Reading an antibody interface with a DUF86 protein

The target is a DUF86 domain-containing protein from Methanoregulaceae: MSEKRAYALFLYDMACAVDKILEYTKSLSRQNLLENELVKDAILRNIQVLGDAAKKVPPEFIASHQEIDWKGIAGLRDIITHQYFRVDWNILWTTIQEDLPPLSSTLHSLLERSLADDNGRSV

The starting binder is an antibody Fv, with heavy and light variable domains: VH: EVQLVQSGAEVKKPGESLKISCKGSGYTFTDYFIGWVRQMPGKGLEWMGLIYPDTSYTEYSPSFQGQVTISADKSITTAYLQWSSLKASDTAMYYCAREDPFDPTGLDSWGQGTLVTVSS VL: DIVMTQTPLSSPVTLGQPASISCRSSQSLLKYIGVNYLSWLQQRPGQPPRLLIYEASKRFSGVPDRFSGSGAGTDFTLKISRVEAEDVGVYYCMQNLLIPFTFGGGTKVEIK

Folding the sequences together gives this model.
Amino acid sequence: MSEKRAYALFLYDMACAVDKILEYTKSLSRQNLLENELVKDAILRNIQVLGDAAKKVPPEFIASHQEIDWKGIAGLRDIITHQYFRVDWNILWTTIQEDLPPLSSTLHSLLERSLADDNGRSV
Amino acid sequence: EVQLVQSGAEVKKPGESLKISCKGSGYTFTDYFIGWVRQMPGKGLEWMGLIYPDTSYTEYSPSFQGQVTISADKSITTAYLQWSSLKASDTAMYYCAREDPFDPTGLDSWGQGTLVTVSS
Amino acid sequence: DIVMTQTPLSSPVTLGQPASISCRSSQSLLKYIGVNYLSWLQQRPGQPPRLLIYEASKRFSGVPDRFSGSGAGTDFTLKISRVEAEDVGVYYCMQNLLIPFTFGGGTKVEIK
């Protein structure tokens, strides 16, 4: 109960970060992205927000919700800090196109359940 | 240095209870999962389940659900594996191992093992 | 559960020669940004397992550089470039993508 309330803000931050990345890229081709340093910087910032929020979610929630790749999300942030010159934007483009939309759907579903639980229960 | 030190070998009879321990040191015990792994004589490795010691939250492999109980006492940085009624088929080496919830290293530190022998 | 299949069962090797161990998973272990949730463990005779390789190819701290891992998705390989006497033991692959974690059946490396 209290664990669900403690993590809802972090789930919200994750969902917002994912949705921003999807919004920033929805009208771009891979080549357009590769040539746009402003959008690339915005994506990297939101990946950092996403990974930082994921690391604050309680570990028992992580163990009970394997539908989200928590370690992979945390690792995205770590990969970015190792570098500019090592970020493979072709792989990241594929991640944005294929993995982030279902992640967004899952995060929003978990947030809806968290909100319904708060309305039906006291803290 | 990270260490997981397990309790000593046990020789038991079928139907007896048993609780073995795994004491962690050299790291923040409540930041990591502790997992348990069985190795039957001459066989491979089987993941049994895990505990998050800070809250005592547990997950079990379906093969071990209801067969064992995993617990922890975070005040003494110790995790436990226990049986209410041992069977001869529980004869095995049992390992505890540490897992970082946020790093894909898997089981990065292992206890020395506890040999449990169950015979009539 | 993800089934891990390991070959060969036994790998007798002359000292100083290479050894190669294969592991196949029943489903892809590849996740975000090319991360493969595959570990390699070494169990020397009479000892607990220890982590050698994680993320399919990364050596864990203190592991000699003669150990290397490769592969992606469902097919993975552990190589020992020059086998030493201390490398005798059983090697396991393990997937750490989904609970329950699952292991290959093991490969015994021995000196012939």

The site is largely helical, with a loop running from target Q66 to D69. The heavy chain covers target K55, P59, E60, I62 and A63, and heavy E99 forms a salt bridge with target K71. The light chain reaches from the loop toward target L76, I79 and D99. Residues are numbered sequentially along each chain, not by an antibody scheme.

Every structure and binding verdict here is computed rather than measured. Each design is built on, and compared with, the best so far, called the reference.

Problem: Would F to I at heavy position 102 be expected to mature affinity?

Solution: No, predicted affinity erodes sharply. In CDR-H3, the phenylalanine rests against target K55 and I62. The isoleucine design yields no reliable pose, so we can only infer that a short, branched side chain is a poor substitute for the ring.

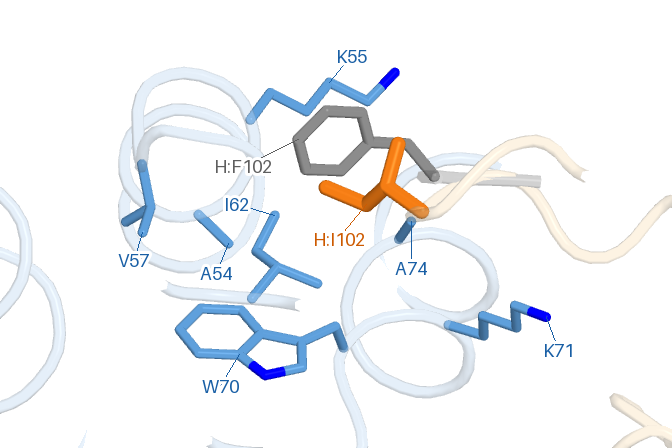
F to I at heavy position 102, with the old side chain gray, the new one orange and target residues, including K55 and I62, blue. In every panel, a dashed line is a polar contact in that particular model; the text counts only contacts that most of the models share.

Problem: Should Y to F at light position 37 count as a predicted gain of binding?

Solution: No, it loses binding in the model. This CDR-L1 tyrosine lies against target D69 and K71 and hydrogen-bonds to D69 and the G72 backbone. Phenylalanine lacks the hydroxyl, a likely cause, though its own placement is uncertain.

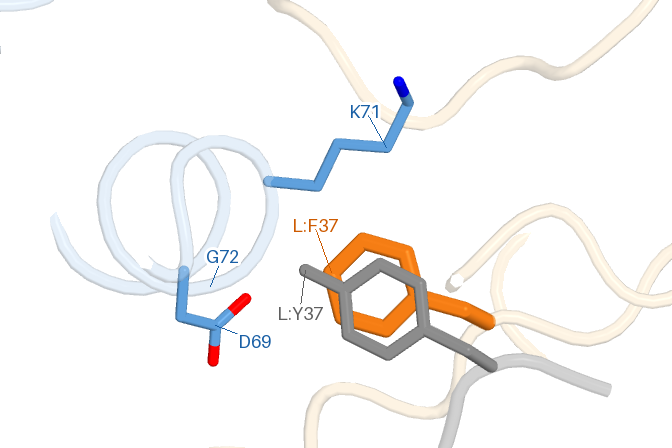
Y to F at light position 37, beside target D69, K71 and G72.

Problem: True or false: T to I at heavy position 55 weakens predicted binding.

Solution: True, the design is computed to be much weaker. The threonine, in CDR-H2, only grazes target E60, and the isoleucine cannot be placed with confidence. The contacts do not explain so large a loss.

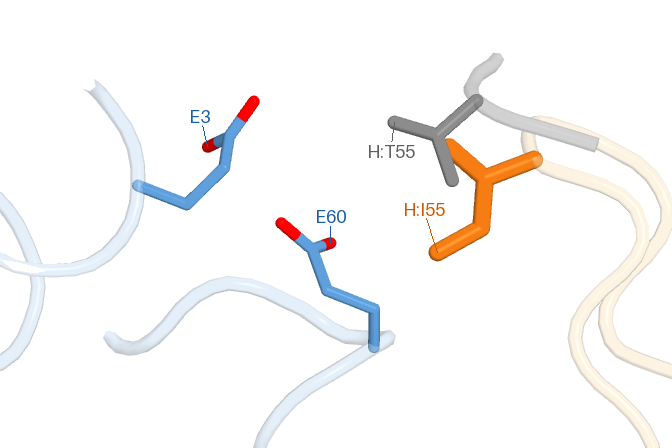
T to I at heavy position 55, with target E3 and E60.

Problem: Would T to D at heavy position 55 be expected to mature affinity?

Solution: No, modelled affinity falls steeply, again without a dependable pose. Aspartate might repel target E60, but that cannot account for isoleucine. Together, the results suggest that threonine's small, neutral, polar side chain helps shape this loop.

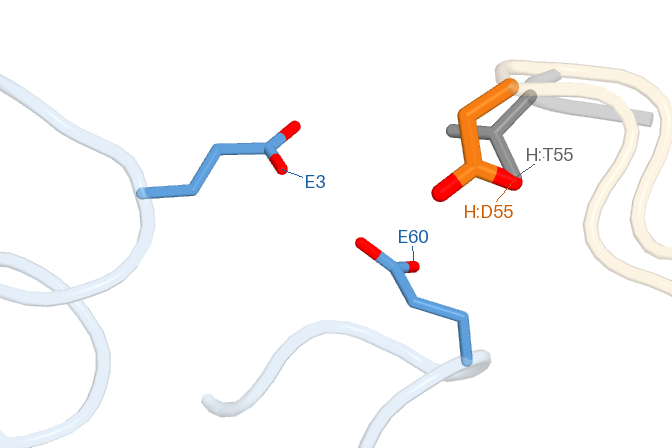
T to D at heavy position 55, with target E3 and E60.

Problem: Is P to R at heavy position 104 a predicted gain-of-binding variant?

Solution: Yes, it gains predicted binding and becomes the reference. Proline in this CDR-H3 position scarcely reaches target K71, whereas arginine hydrogen-bonds to that residue's backbone. Arginine has the length and hydrogen-bond donors that proline lacks, which plausibly explains its advantage even beside a lysine.

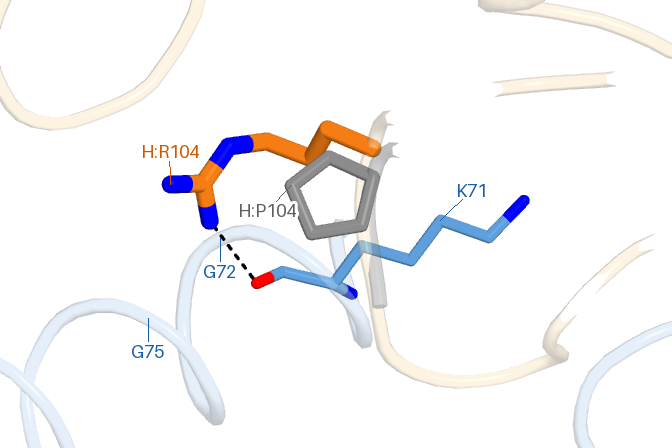
P to R at heavy position 104, near target K71, G72 and G75.

Problem: True or false: Y to A at light position 37 makes a weaker binder in the model.

Solution: True, it is predicted to be far weaker. No trustworthy pose emerges, but a methyl group presumably replaces neither the ring's packing nor the hydrogen bonds to target D69 and G72.

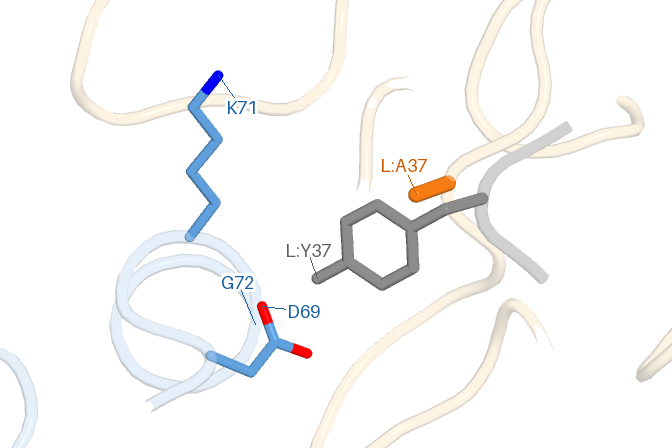
Y to A at light position 37, beside target D69, K71 and G72.

Problem: Would Y to N at light position 32, together with Y to Q at light position 37, mature predicted affinity?

Solution: No, the pair erodes predicted affinity. Light Y32 lies against target D69, G72, I73 and D99; asparagine keeps the D99 contact and bonds to D69 through its own backbone. Light Q37 touches target K71 but lacks the tyrosine's hydrogen bonds. Elsewhere, heavy F102 gains target A54 and A74, while heavy D103 approaches the like charge of target D78. Lost contacts and repulsion may both matter, and neither replacement can be blamed alone.

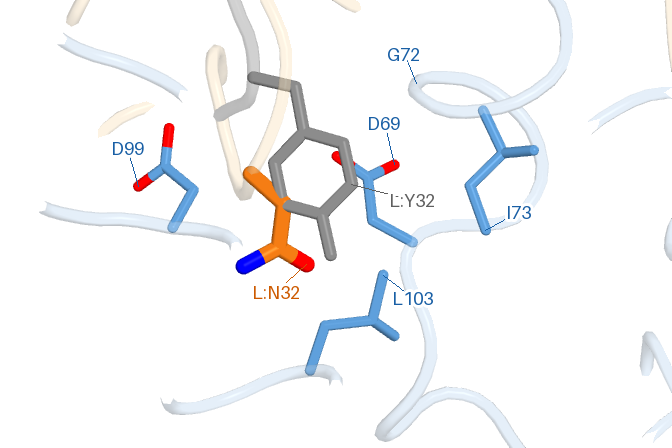
Y to N at light position 32, with target D69, G72, I73 and D99.

Problem: Should F to W at heavy position 102 be expected to gain binding?

Solution: No, the predicted effect is about neutral, so the reference keeps phenylalanine. Tryptophan retains target K55 and I62 and adds A54, while the backbones of heavy D100 and D103 bond to target K71. A larger ring seems tolerated, but extra contacts need not bring a benefit.

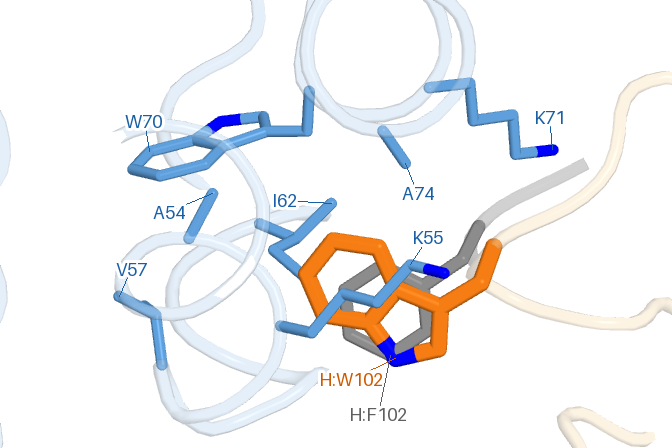
F to W at heavy position 102, among target A54, K55, I62 and K71.

Problem: True or false: Y to W at light position 37 weakens modelled binding.

Solution: True, modelled binding drops greatly, and the pose is unresolved. With phenylalanine and alanine also losing, the position appears to need tyrosine's particular combination of ring size and hydroxyl.

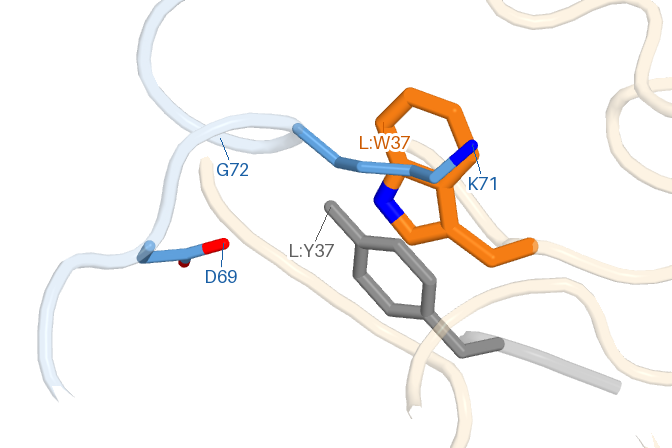
Y to W at light position 37, beside target D69, K71 and G72.

Problem: Would F to Y at heavy position 102 be predicted to mature affinity?

Solution: Yes, computed affinity improves, and the tyrosine joins heavy R104 in the reference. It preserves packing against target K55 and I62, adds P59 and hydrogen-bonds to the V57 backbone. The hydroxyl probably anchors a ring that already fits.

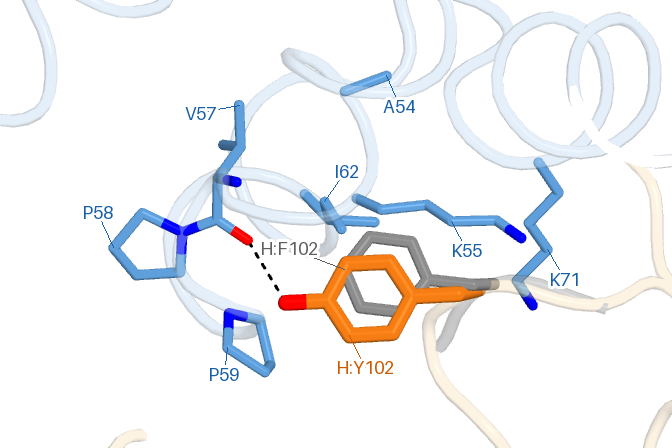
F to Y at heavy position 102, among target K55, V57, P59 and I62.

Problem: Should Y to T at light position 32, with I to F at light position 33, count as a predicted gain of binding?

Solution: Yes, the design gains binding in the model, and both replacements carry forward. Light T32 gives up the tyrosine's broad packing but touches and hydrogen-bonds to target D69. Light I33 meets target L76, I79 and I91; phenylalanine trades I91 for G72, I73, T95 and D99, also bonding to D99 through its backbone. Heavy R104 and light V35 now reach target I79, while heavy F33 loses target A63. The new ring seems to take over surface that the tyrosine vacates, so the credit belongs to the pair.

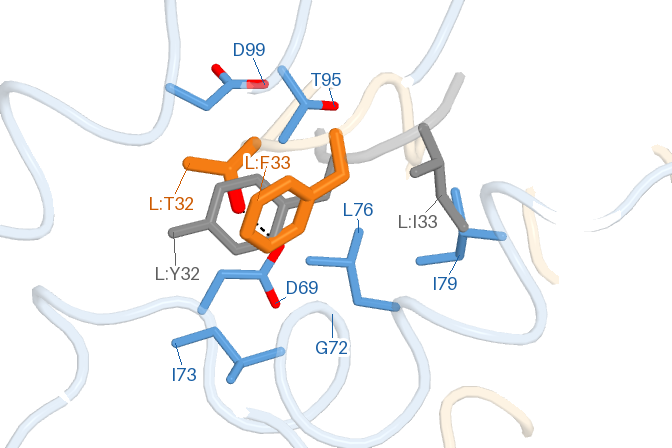
Y to T at light position 32 and I to F at light position 33, with target D69, I73, L76 and D99.

Problem: True or false: D to E at heavy position 100 weakens predicted binding.

Solution: True, the design is computed to be weaker. Either acid only brushes target K71. Although light T32 adds a backbone bond to target D69, heavy R104 loses its packing with target I79, and light F33 its packing with target I79 and D99. The longer side chain may disturb the interface indirectly.

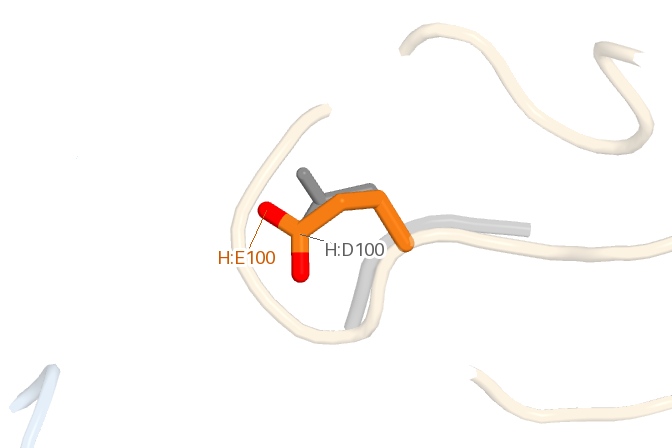
D to E at heavy position 100, with no target residue near enough to draw.

Problem: Would Y to W at heavy position 102, plus F to V at light position 33, be expected to mature affinity?

Solution: No, predicted affinity erodes severely. In the current reference, heavy Y102 bonds to the backbones of both target K55 and V57. Tryptophan loses these bonds and target P59, while gaining A54, W70 and A74. Light V33 keeps only target L76, and heavy R104 and light V35 lose target I79. New backbone bonds from heavy D103 and light T32 apparently cannot compensate, though each replacement's share of the loss is unknown.

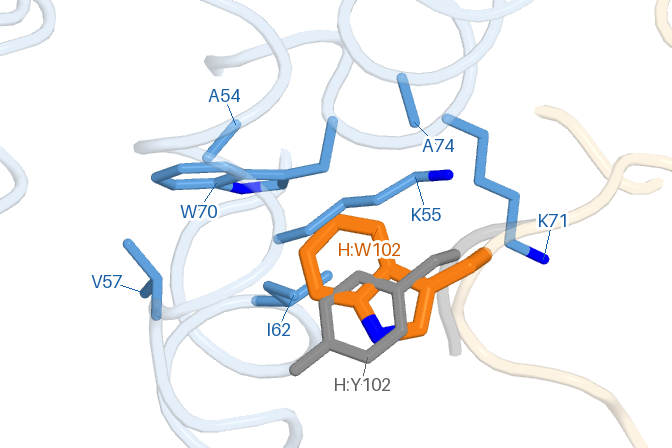
Y to W at heavy position 102, among target A54, K55, V57, W70 and A74.

Problem: Do Y to A at heavy position 102 and D to S at heavy position 103 together give a predicted gain of binding?

Solution: No, they bring a large predicted loss. Alanine gives up the tyrosine's packing and hydrogen bonds, merely skimming target K71 and A74. Heavy position 103 hardly meets target K71 either way, and light F33 loses its backbone bond to target D99. The missing ring is a plausible cause, but this design does not isolate it.

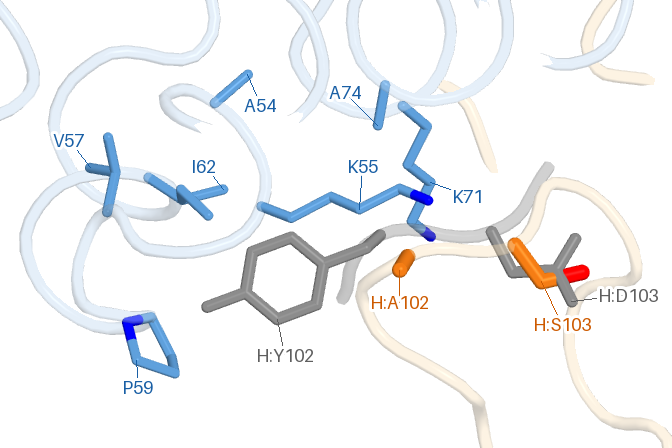
Y to A at heavy position 102 and D to S at heavy position 103, with target K55, V57, K71 and A74.

Problem: True or false: V to I at light position 35 makes a weaker binder in the model.

Solution: False; predicted binding barely shifts, and valine stays. Both side chains lean on target I79, and light T32 gains a backbone bond to target D69. The extra carbon seems to find little more to cover.

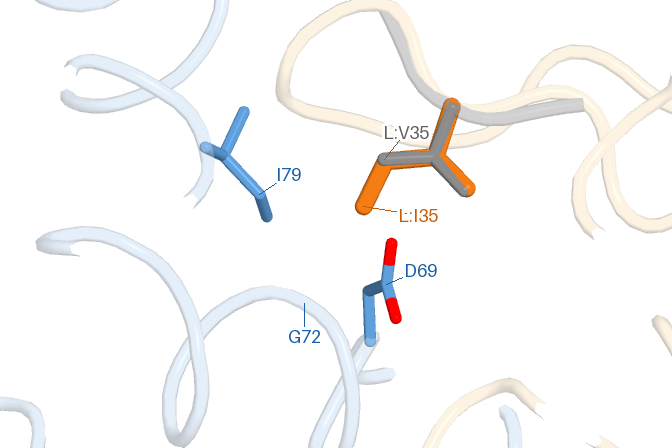
V to I at light position 35, near target D69, G72 and I79.

Problem: Would Y to F at heavy position 52, with P to A at heavy position 101, mature predicted affinity?

Solution: No, computed affinity falls a long way. Both positions touch target P59 before and after, and heavy Y57 even gains target A63, so the contacts leave the loss unexplained. Proline's rigidity or tyrosine's hydroxyl may support the binding loops.

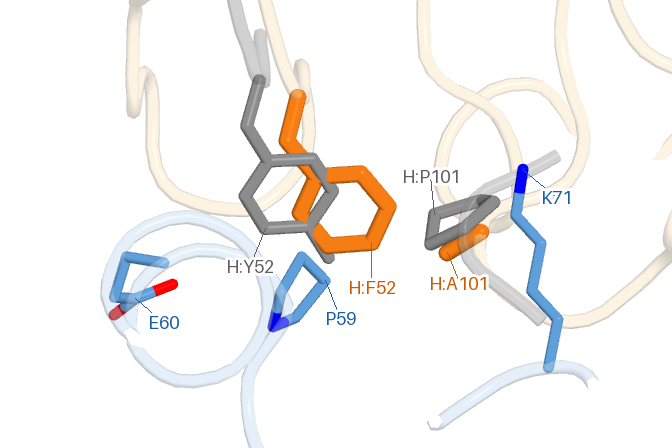
Y to F at heavy position 52 and P to A at heavy position 101, with target P59, E60 and K71.

The best design overall carries heavy Y102 and R104 with light T32 and F33, and is predicted to bind far better than the start, through a confidently modelled interface.

Its sequence is: VH: EVQLVQSGAEVKKPGESLKISCKGSGYTFTDYFIGWVRQMPGKGLEWMGLIYPDTSYTEYSPSFQGQVTISADKSITTAYLQWSSLKASDTAMYYCAREDPYDRTGLDSWGQGTLVTVSS VL: DIVMTQTPLSSPVTLGQPASISCRSSQSLLKTFGVNYLSWLQQRPGQPPRLLIYEASKRFSGVPDRFSGSGAGTDFTLKISRVEAEDVGVYYCMQNLLIPFTFGGGTKVEIK

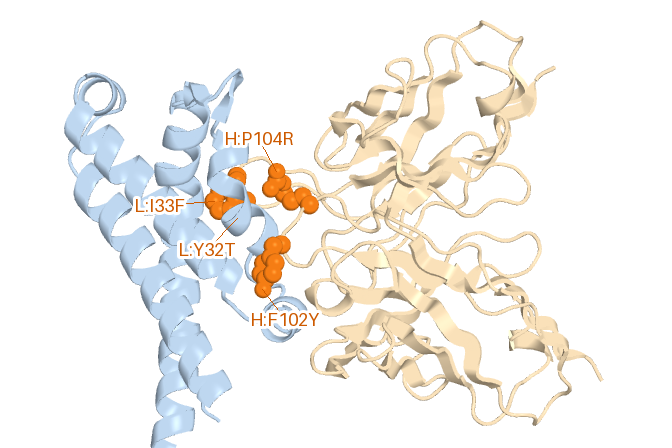
The final complex, with the target pale blue, the binder pale orange and side chains that differ from the start as orange spheres.

For this target, the predictions favor aromatic anchors supported by hydrogen bonds. Heavy position 102 prefers tyrosine, which covers target K55, P59 and I62 and bonds to the nearby backbone. Light position 37 calls for tyrosine against target D69 and G72. Phenylalanine at light position 33, paired with a small polar threonine at light position 32, covers the helical surface around target I73 and L76. Arginine at heavy position 104 reaches the backbone of target K71, whose charge pairs with heavy E99.

The predictions disfavor removing the ring at heavy position 102, replacing light Y37, or changing heavy Y52 and P101 together. They also favor keeping heavy T55 and D100, where the replacements tried are costly despite very little direct contact with the target.